Designing a minibinder for an Lrp/AsnC family transcriptional regulator

The target is an Lrp/AsnC family transcriptional regulator from a Chloroflexota bacterium.

Target sequence: MTSRSYVLLDVAQDKSQQAAETLRGEAGVVGADLVDGPPDVVVILEAPERMKLAQLITQAFQAVQSSVNRVYLLPVCREMTARPFSGAAERRRK

Starting binder: SEEEEYTLTVNGKTATVIIKTDRDKNIYTITVTDPNGRTLIVEVPYDNGYRVTASYDEKTITFTITIEEKDEDDGEFFPLFSIIIPYKPSDFQ

Predicted starting complex, target first:
Amino acid sequence: MTSRSYVLLDVAQDKSQQAAETLRGEAGVVGADLVDGPPDVVVILEAPERMKLAQLITQAFQAVQSSVNRVYLLPVCREMTARPFSGAAERRRK
Amino acid sequence: SEEEEYTLTVNGKTATVIIKTDRDKNIYTITVTDPNGRTLIVEVPYDNGYRVTASYDEKTITFTITIEEKDEDDGEFFPLFSIIIPYKPSDFQ
Repeated sequence: MTSRSYVLLDVAQDKSQQAAETLRGEAGVVGADLVDGPPDVVVILEAPERMKLAQLITQAFQAVQSSVNRVYLLPVCREMTARPFSGAAERRRK
Repeated sequence: SEEEEYTLTVNGKTATVIIKTDRDKNIYTITVTDPNGRTLIVEVPYDNGYRVTASYDEKTITFTITIEEKDEDDGEFFPLFSIIIPYKPSDFQ
């Protein structure tokens, strides 16, 4: 069973091509495409299971994060289930 | 909307993480600002299927932001990815 994720990036001016090329060399990245955006880059990652996918997304983002202005996480229905978005947060309040 | 802020201060300069819950747009917005004012914005869909946490370590001058997703089968949260932002004292010069 393959886990897949789509990550959308807004990238600093003049850095989109370089970011896409860097991402294409990262483990788990099966595609990194420039689009006429925003977003500027669409990244597709795959891994054998979700915990490995999380690791690969983290590593891929670290490789380009100095050039990234915004990250959008796409909600994905996987396999046999869909989950509506609703949130709980563990965070400090000011 | 709710807002949480995390701040590292060295030599009078700051790096911050702000996590805002926008109930009107159904998103979490995480804004990371470095000591020179450059920002990174992360948008995560808001619902009870996601959890966003932030931590910092003053010893290593590092923010860690973790986005977790609820497992469909057992209801436990698992990491979707992390944003790990290490700084050096020289970044606060």

All structures and binding effects described here are computed predictions, not measurements.

We begin with p.Lys70Ala/p.Phe78Tyr in the binder. Lys70 has no stable contact, while Phe78 rests against target Arg50. The variant is a better predicted binder and becomes the running best. Tyr78 stays against Arg50, Ala70 just reaches it, and the binder shifts. Removing a positive charge near an arginine may help, but neither replacement is tested alone.

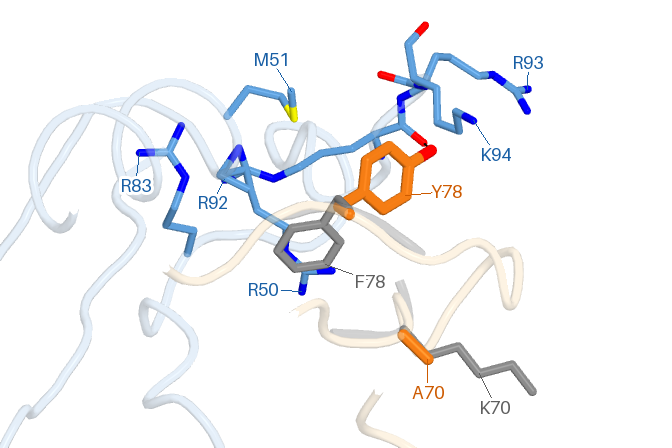
The p.Lys70Ala/p.Phe78Tyr replacements near target Arg50 and Met51, with old side chains gray, new ones orange and target residues blue. These views use one predicted model apiece and draw its polar contacts as dashes; the text counts only contacts that most of the models share.

Next comes p.Glu43Trp/p.Ile67Leu/p.Glu69Trp. Glu43, in binder strand 4, forms a salt bridge with target Arg70, packs against Tyr72 and makes backbone hydrogen bonds with Val71 and Leu73. Ile67 and Glu69 graze target Leu73 and Arg50, respectively. This is a poorer predicted binder. Trp43 keeps all but the salt bridge, Leu67 loses touch, and Trp69 lies against Arg50 while binder Asp71 stops packing there. The added bulk apparently does not repay these losses.

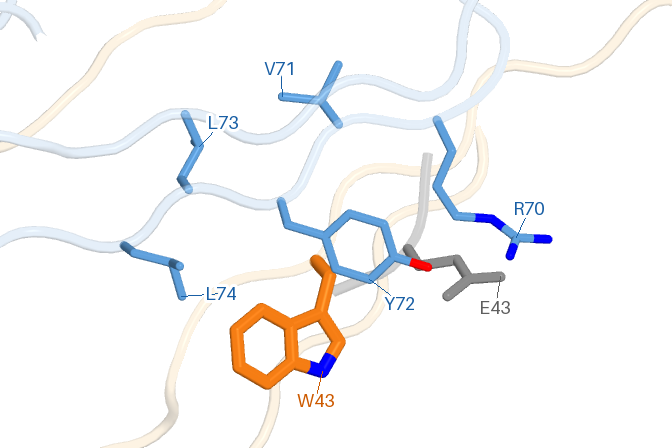
Replacement p.Glu43Trp beside target Arg70 through Leu74.

Also in strand 4 is p.Ile41Val/p.Pro45Ser. Ile41 pairs its backbone with target Asn69 and Val71 and leans on Arg70, and Pro45 sits against target Leu73 and Pro75. The result is a poorer predicted binder. Val41 preserves its contacts, whereas Ser45 exchanges packing for a backbone hydrogen bond with Leu73. Nonpolar contact may be worth more here than extra strand pairing.

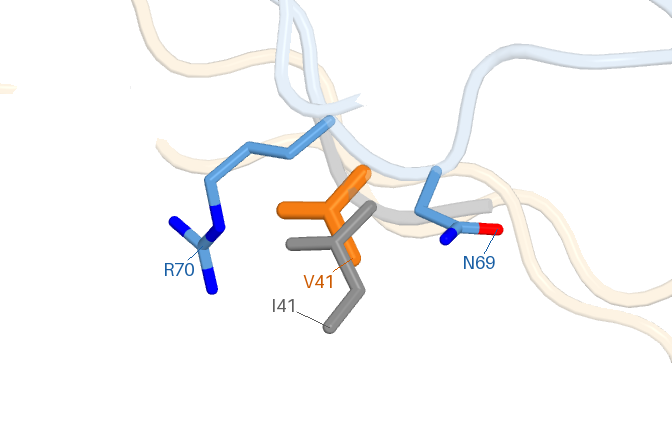
Replacement p.Ile41Val beside target Asn69 and Arg70.

In binder strand 7, p.Phe81Leu removes a ring that touches Ile57 and Phe61 on a target helix. It gives a poorer predicted binder. Leu81 contacts Ile57 and Leu73 but not Phe61, suggesting that hydrophobicity is insufficient without the reach to cover this patch.

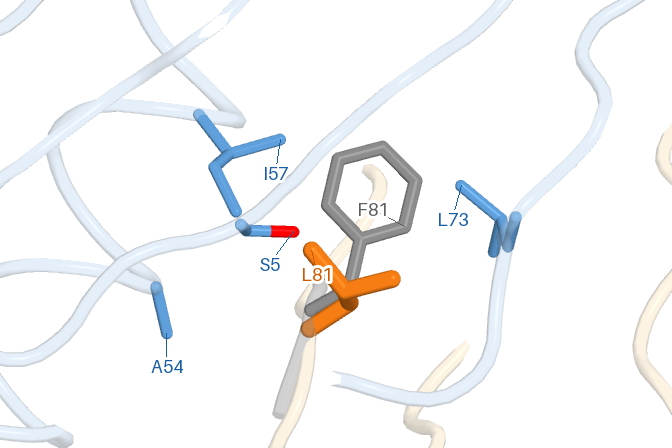
Replacement p.Phe81Leu near target Ile57 and Leu73, with the old binder laid onto the new pose.

Consider p.Ile41Glu/p.Tyr78Trp/p.Ile84Thr/p.Ile85Ser. Ile41 lies against target Arg70 and Tyr78 against Arg50. Ile84 makes a backbone hydrogen bond to target Gln65, which Ile85 brushes. The variant is a much poorer predicted binder. Yet Glu41 gains a salt bridge with Arg70, Trp78 adds Met51, and Ser85 takes over the bond to Gln65 from position 84. The contacts do not explain so large a drop, though losing three isoleucines could weaken the binder's strands.

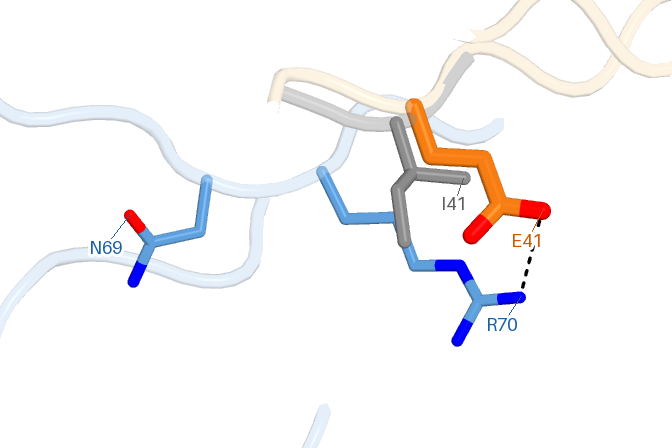
Replacement p.Ile41Glu beside target Asn69 and Arg70.

The replacement p.Asp73Glu lengthens a binder loop residue with no lasting target contact. It yields a comparable predicted binder, and the running best stands. Glu73 likewise stays free of the target, as might be expected for so conservative a change.

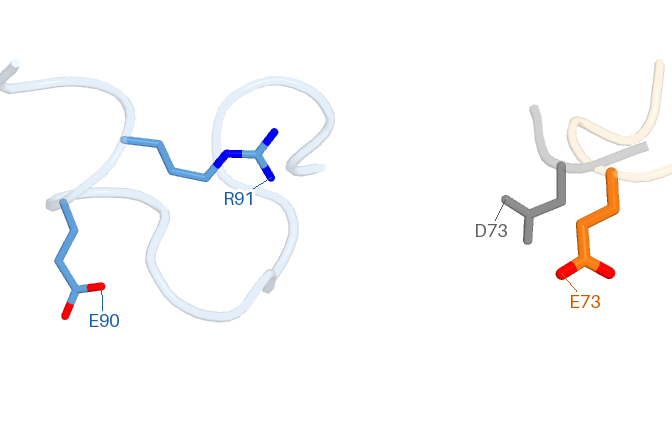
Replacement p.Asp73Glu with target Glu90 and Arg91.

With p.Leu40Ala/p.Glu69Asp, two side chains are shortened. Leu40 nestles against target Phe61, Val68 and Asn69, while Glu69 only skims Arg50. A much poorer predicted binder results, with no reliable placement on the target. New contacts therefore cannot be read, but the loss of leucine's hydrophobic bulk is the likelier cause.

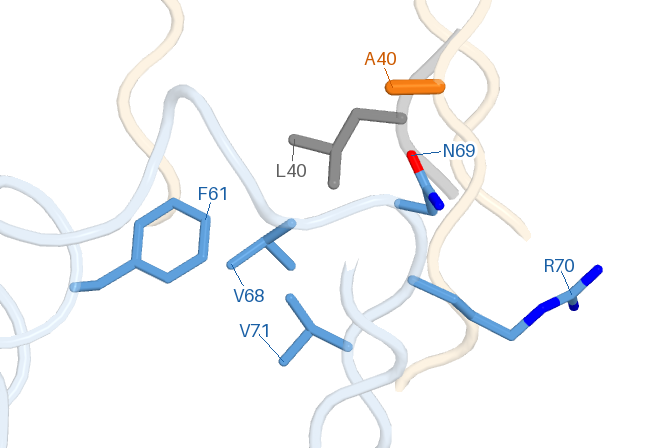
Replacement p.Leu40Ala near target Phe61 and Val68, with the variant laid onto the earlier design's pose.

The variant p.Glu43Arg/p.Leu80Trp/p.Ile84Leu alters the salt bridge partner of target Arg70, a leucine touching target Leu73, and the residue bonded to Gln65. It is a far poorer predicted binder, again without a trustworthy bound arrangement. Arg43 could repel Arg70 and Trp80 could crowd the interface, but the effects cannot be separated.

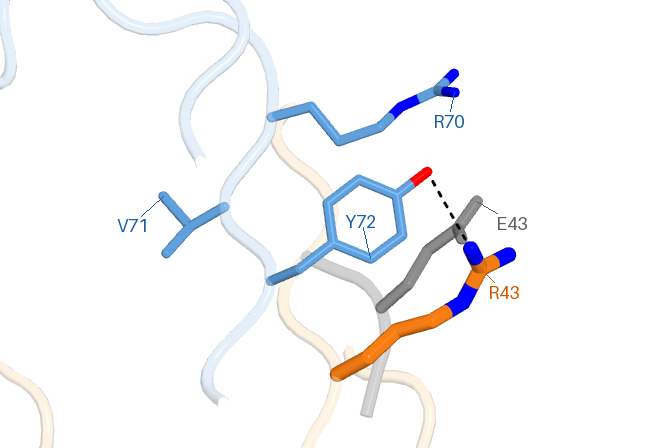
Replacement p.Glu43Arg beside target Arg70, Val71 and Tyr72.

In p.Asp73Glu/p.Phe81Asp, the contact-free loop position changes together with the ring on target Ile57 and Phe61. This makes a poorer predicted binder. Asp81 leaves the patch and hydrogen bonds to target Ser5. The shifted binder picks up contacts through Pro45 and Leu80, but its Asp71 loses a salt bridge with target Arg50. Since Glu73 alone makes little difference, the likely cause is a charge where the target offers a nonpolar surface.

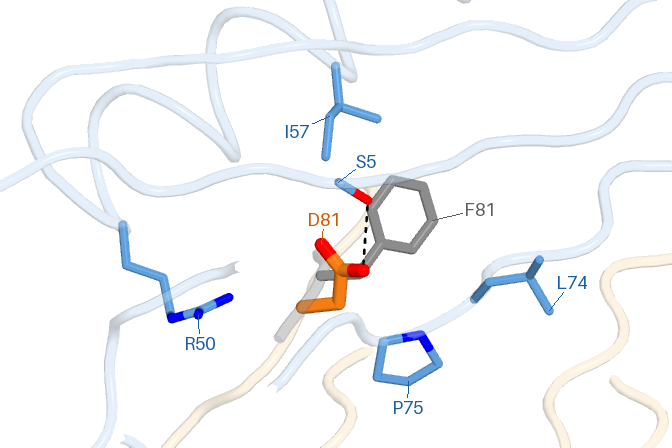
Replacement p.Phe81Asp with target Ser5, Arg50 and Ile57, the old binder laid onto the new pose.

The same ring on target Ile57 and Phe61 is exchanged in p.Phe81Met. The variant is a better predicted binder and is carried forward. Met81 retains both partners and adds target Leu73 as the binder resettles. A long, flexible, nonpolar chain seems to span a patch that phenylalanine and leucine each cover only partly, and that aspartate abandons.

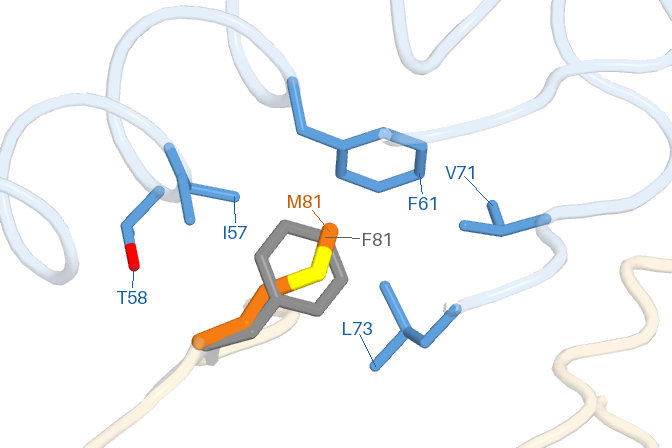
Replacement p.Phe81Met among target Ile57, Phe61 and Leu73, with the old binder laid onto the new pose.

Now take p.Leu40Thr/p.Asp71Leu. Leu40 contacts target Phe61, Val68 and Asn69, and Asp71, in binder strand 6, pairs its charge with target Arg50. We obtain a poorer predicted binder. Thr40 holds only Phe61, and Leu71 merely brushes target Arg50 and Arg78. Packing elsewhere is both gained and lost. The smaller side chain at 40 and the missing salt bridge are each plausible causes.

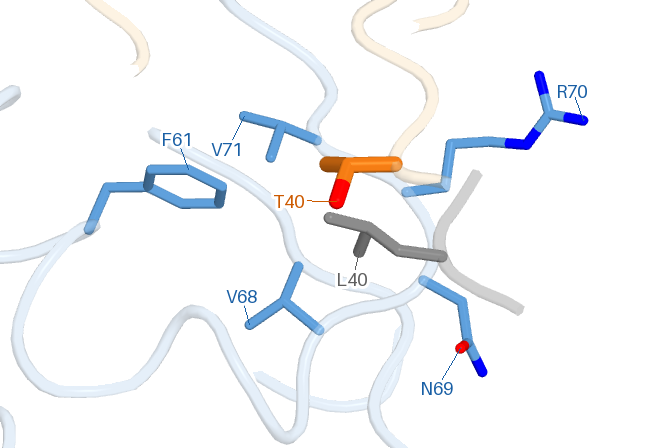
Replacement p.Leu40Thr near target Phe61, Val68 and Asn69.

In p.Arg23His/p.Ala70Tyr/p.Tyr78Leu/p.Ile84Met, only Arg23 starts without a target contact. In the running best, Ala70 makes a backbone hydrogen bond to target Arg78, Tyr78 covers Arg50 and Met51, and Ile84 bonds to Gln65. The combination is a much poorer predicted binder. His23 stays clear and Met84 keeps its bond, but Tyr70 disengages and Leu78 lets go of Met51. Binder Pro45 and Asp71 also lose packing, so the damage is probably spread over several sites.

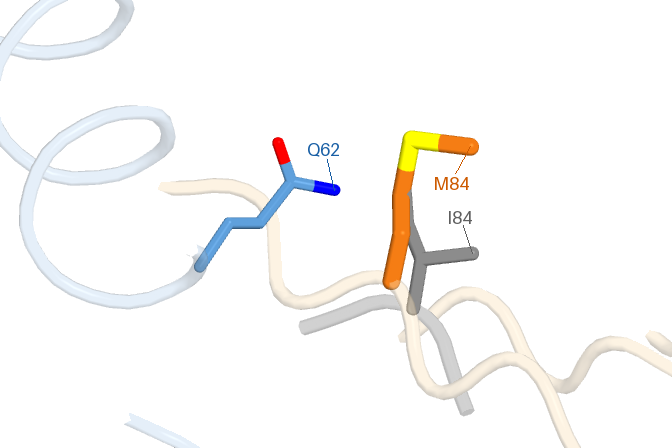
Replacement p.Ile84Met near target Gln62.

We turn to p.Glu2Asn/p.Ile67Val/p.Ile85Val. Glu2 has no steady partner, Ile67 now packs against target Leu73, and Ile85 lightly touches Gln65. The outcome is a poorer predicted binder. Positions 2 and 85 behave as before, but Val67 falls short of Leu73. Leucine at 67 also lost this contact, so isoleucine's particular shape may matter.

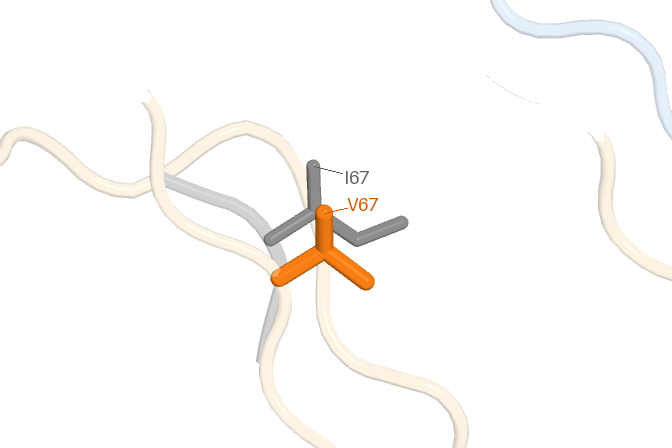
Replacement p.Ile67Val, with the old binder laid onto the new pose and no target residue close enough to draw.

Another combination is p.Glu43Asn/p.Gly49Asn/p.Ala70Arg/p.Ser82Ala. Glu43 holds its salt bridge with target Arg70, and Gly49, in a loop, grazes target Arg78. Ala70 and Ser82 make backbone hydrogen bonds to target Arg78 and Thr58, respectively. This better predicted binder becomes the running best. Asn43 hydrogen bonds to target Arg70, Asn49 packs against Arg78, and the backbone bonds survive, although binder Val42 slips off target Val71. No single replacement can be credited, but the salt bridge is evidently dispensable here. A polar partner may suffice, which would fit the results with tryptophan and arginine at 43.

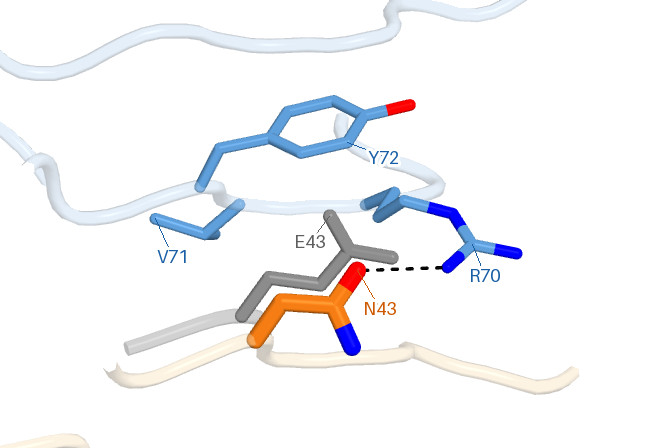
Replacement p.Glu43Asn beside target Arg70, Val71 and Tyr72.

In p.Phe63Leu/p.Pro79Val/p.Ile83Val, Phe63 has no regular target contact, Pro79 rests on target Met51, and Ile83 on Phe61. The variant is a better predicted binder and takes over as the running best. Leu63 remains uninvolved, Val79 moves onto target Ala54, and Val83 keeps Phe61. Binder Val42 regains target Val71, and Pro45 meets Leu74. Valine suits a strand better than proline and may improve the seating, though its effect is not isolated.

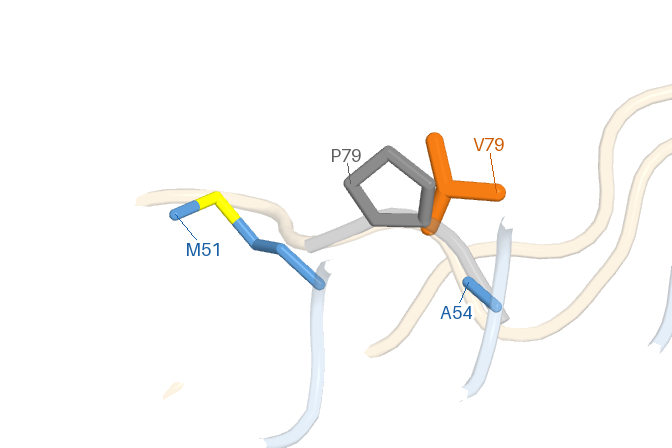
Replacement p.Pro79Val near target Met51 and Ala54.

The variant p.Ser1Asp/p.Thr39Ile/p.Tyr50Leu changes the binder's periphery. Ser1 has no persistent contact, while Thr39 and Tyr50 skim target Asn69 and Pro75, respectively. It is a poorer predicted binder. Asp1 and Ile39 leave contacts unchanged, Leu50 loses Pro75, and binder Leu80 gains packing on target Leu73. These small differences do not clearly explain the outcome.

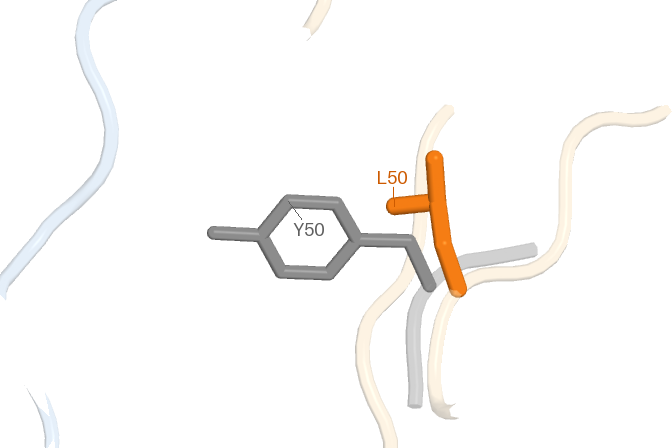
Replacement p.Tyr50Leu, with the old binder laid onto the new pose and no target residue near enough to show.

The overall best is thus the variant that introduces p.Phe63Leu/p.Pro79Val/p.Ile83Val. Relative to the start, it also carries p.Glu43Asn/p.Gly49Asn/p.Lys70Arg/p.Phe78Tyr/p.Phe81Met/p.Ser82Ala. It is a far better predicted binder than the starting design, with a confidently modelled interface.

Final binder: SEEEEYTLTVNGKTATVIIKTDRDKNIYTITVTDPNGRTLIVNVPYDNNYRVTASYDEKTITLTITIEERDEDDGEFYVLMAVIIPYKPSDFQ

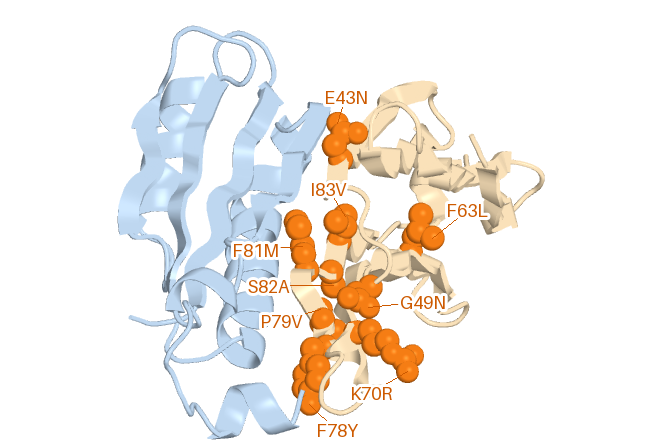
The final complex, with the target pale blue, the binder pale orange and side chains that differ from the start as orange spheres.

For this target, the predictions favor a binder that pairs a strand with target Asn69, Val71 and Leu73 through the backbone of positions 41 and 43, and covers the neighboring hydrophobic patch. The clearest preference is for flexible, nonpolar Met81 across target Ile57, Phe61 and Leu73. Combined replacements suggest keeping bulky Leu40 against target Phe61 and Val68, Ile67 against Leu73, and nonpolar residues at 41 and 45. Valines at 79 and 83 fit against the target helix, which also hydrogen bonds to the binder backbone at 82 and 84. Around this core, the predictions favor acidic Asp71 and aromatic Tyr78 at target Arg50, and a polar partner such as Asn43 for target Arg70. They argue against leucine or aspartate at 81 and, less certainly, against shrinking 40 or 67, putting arginine or tryptophan at 43, and replacing Ile84.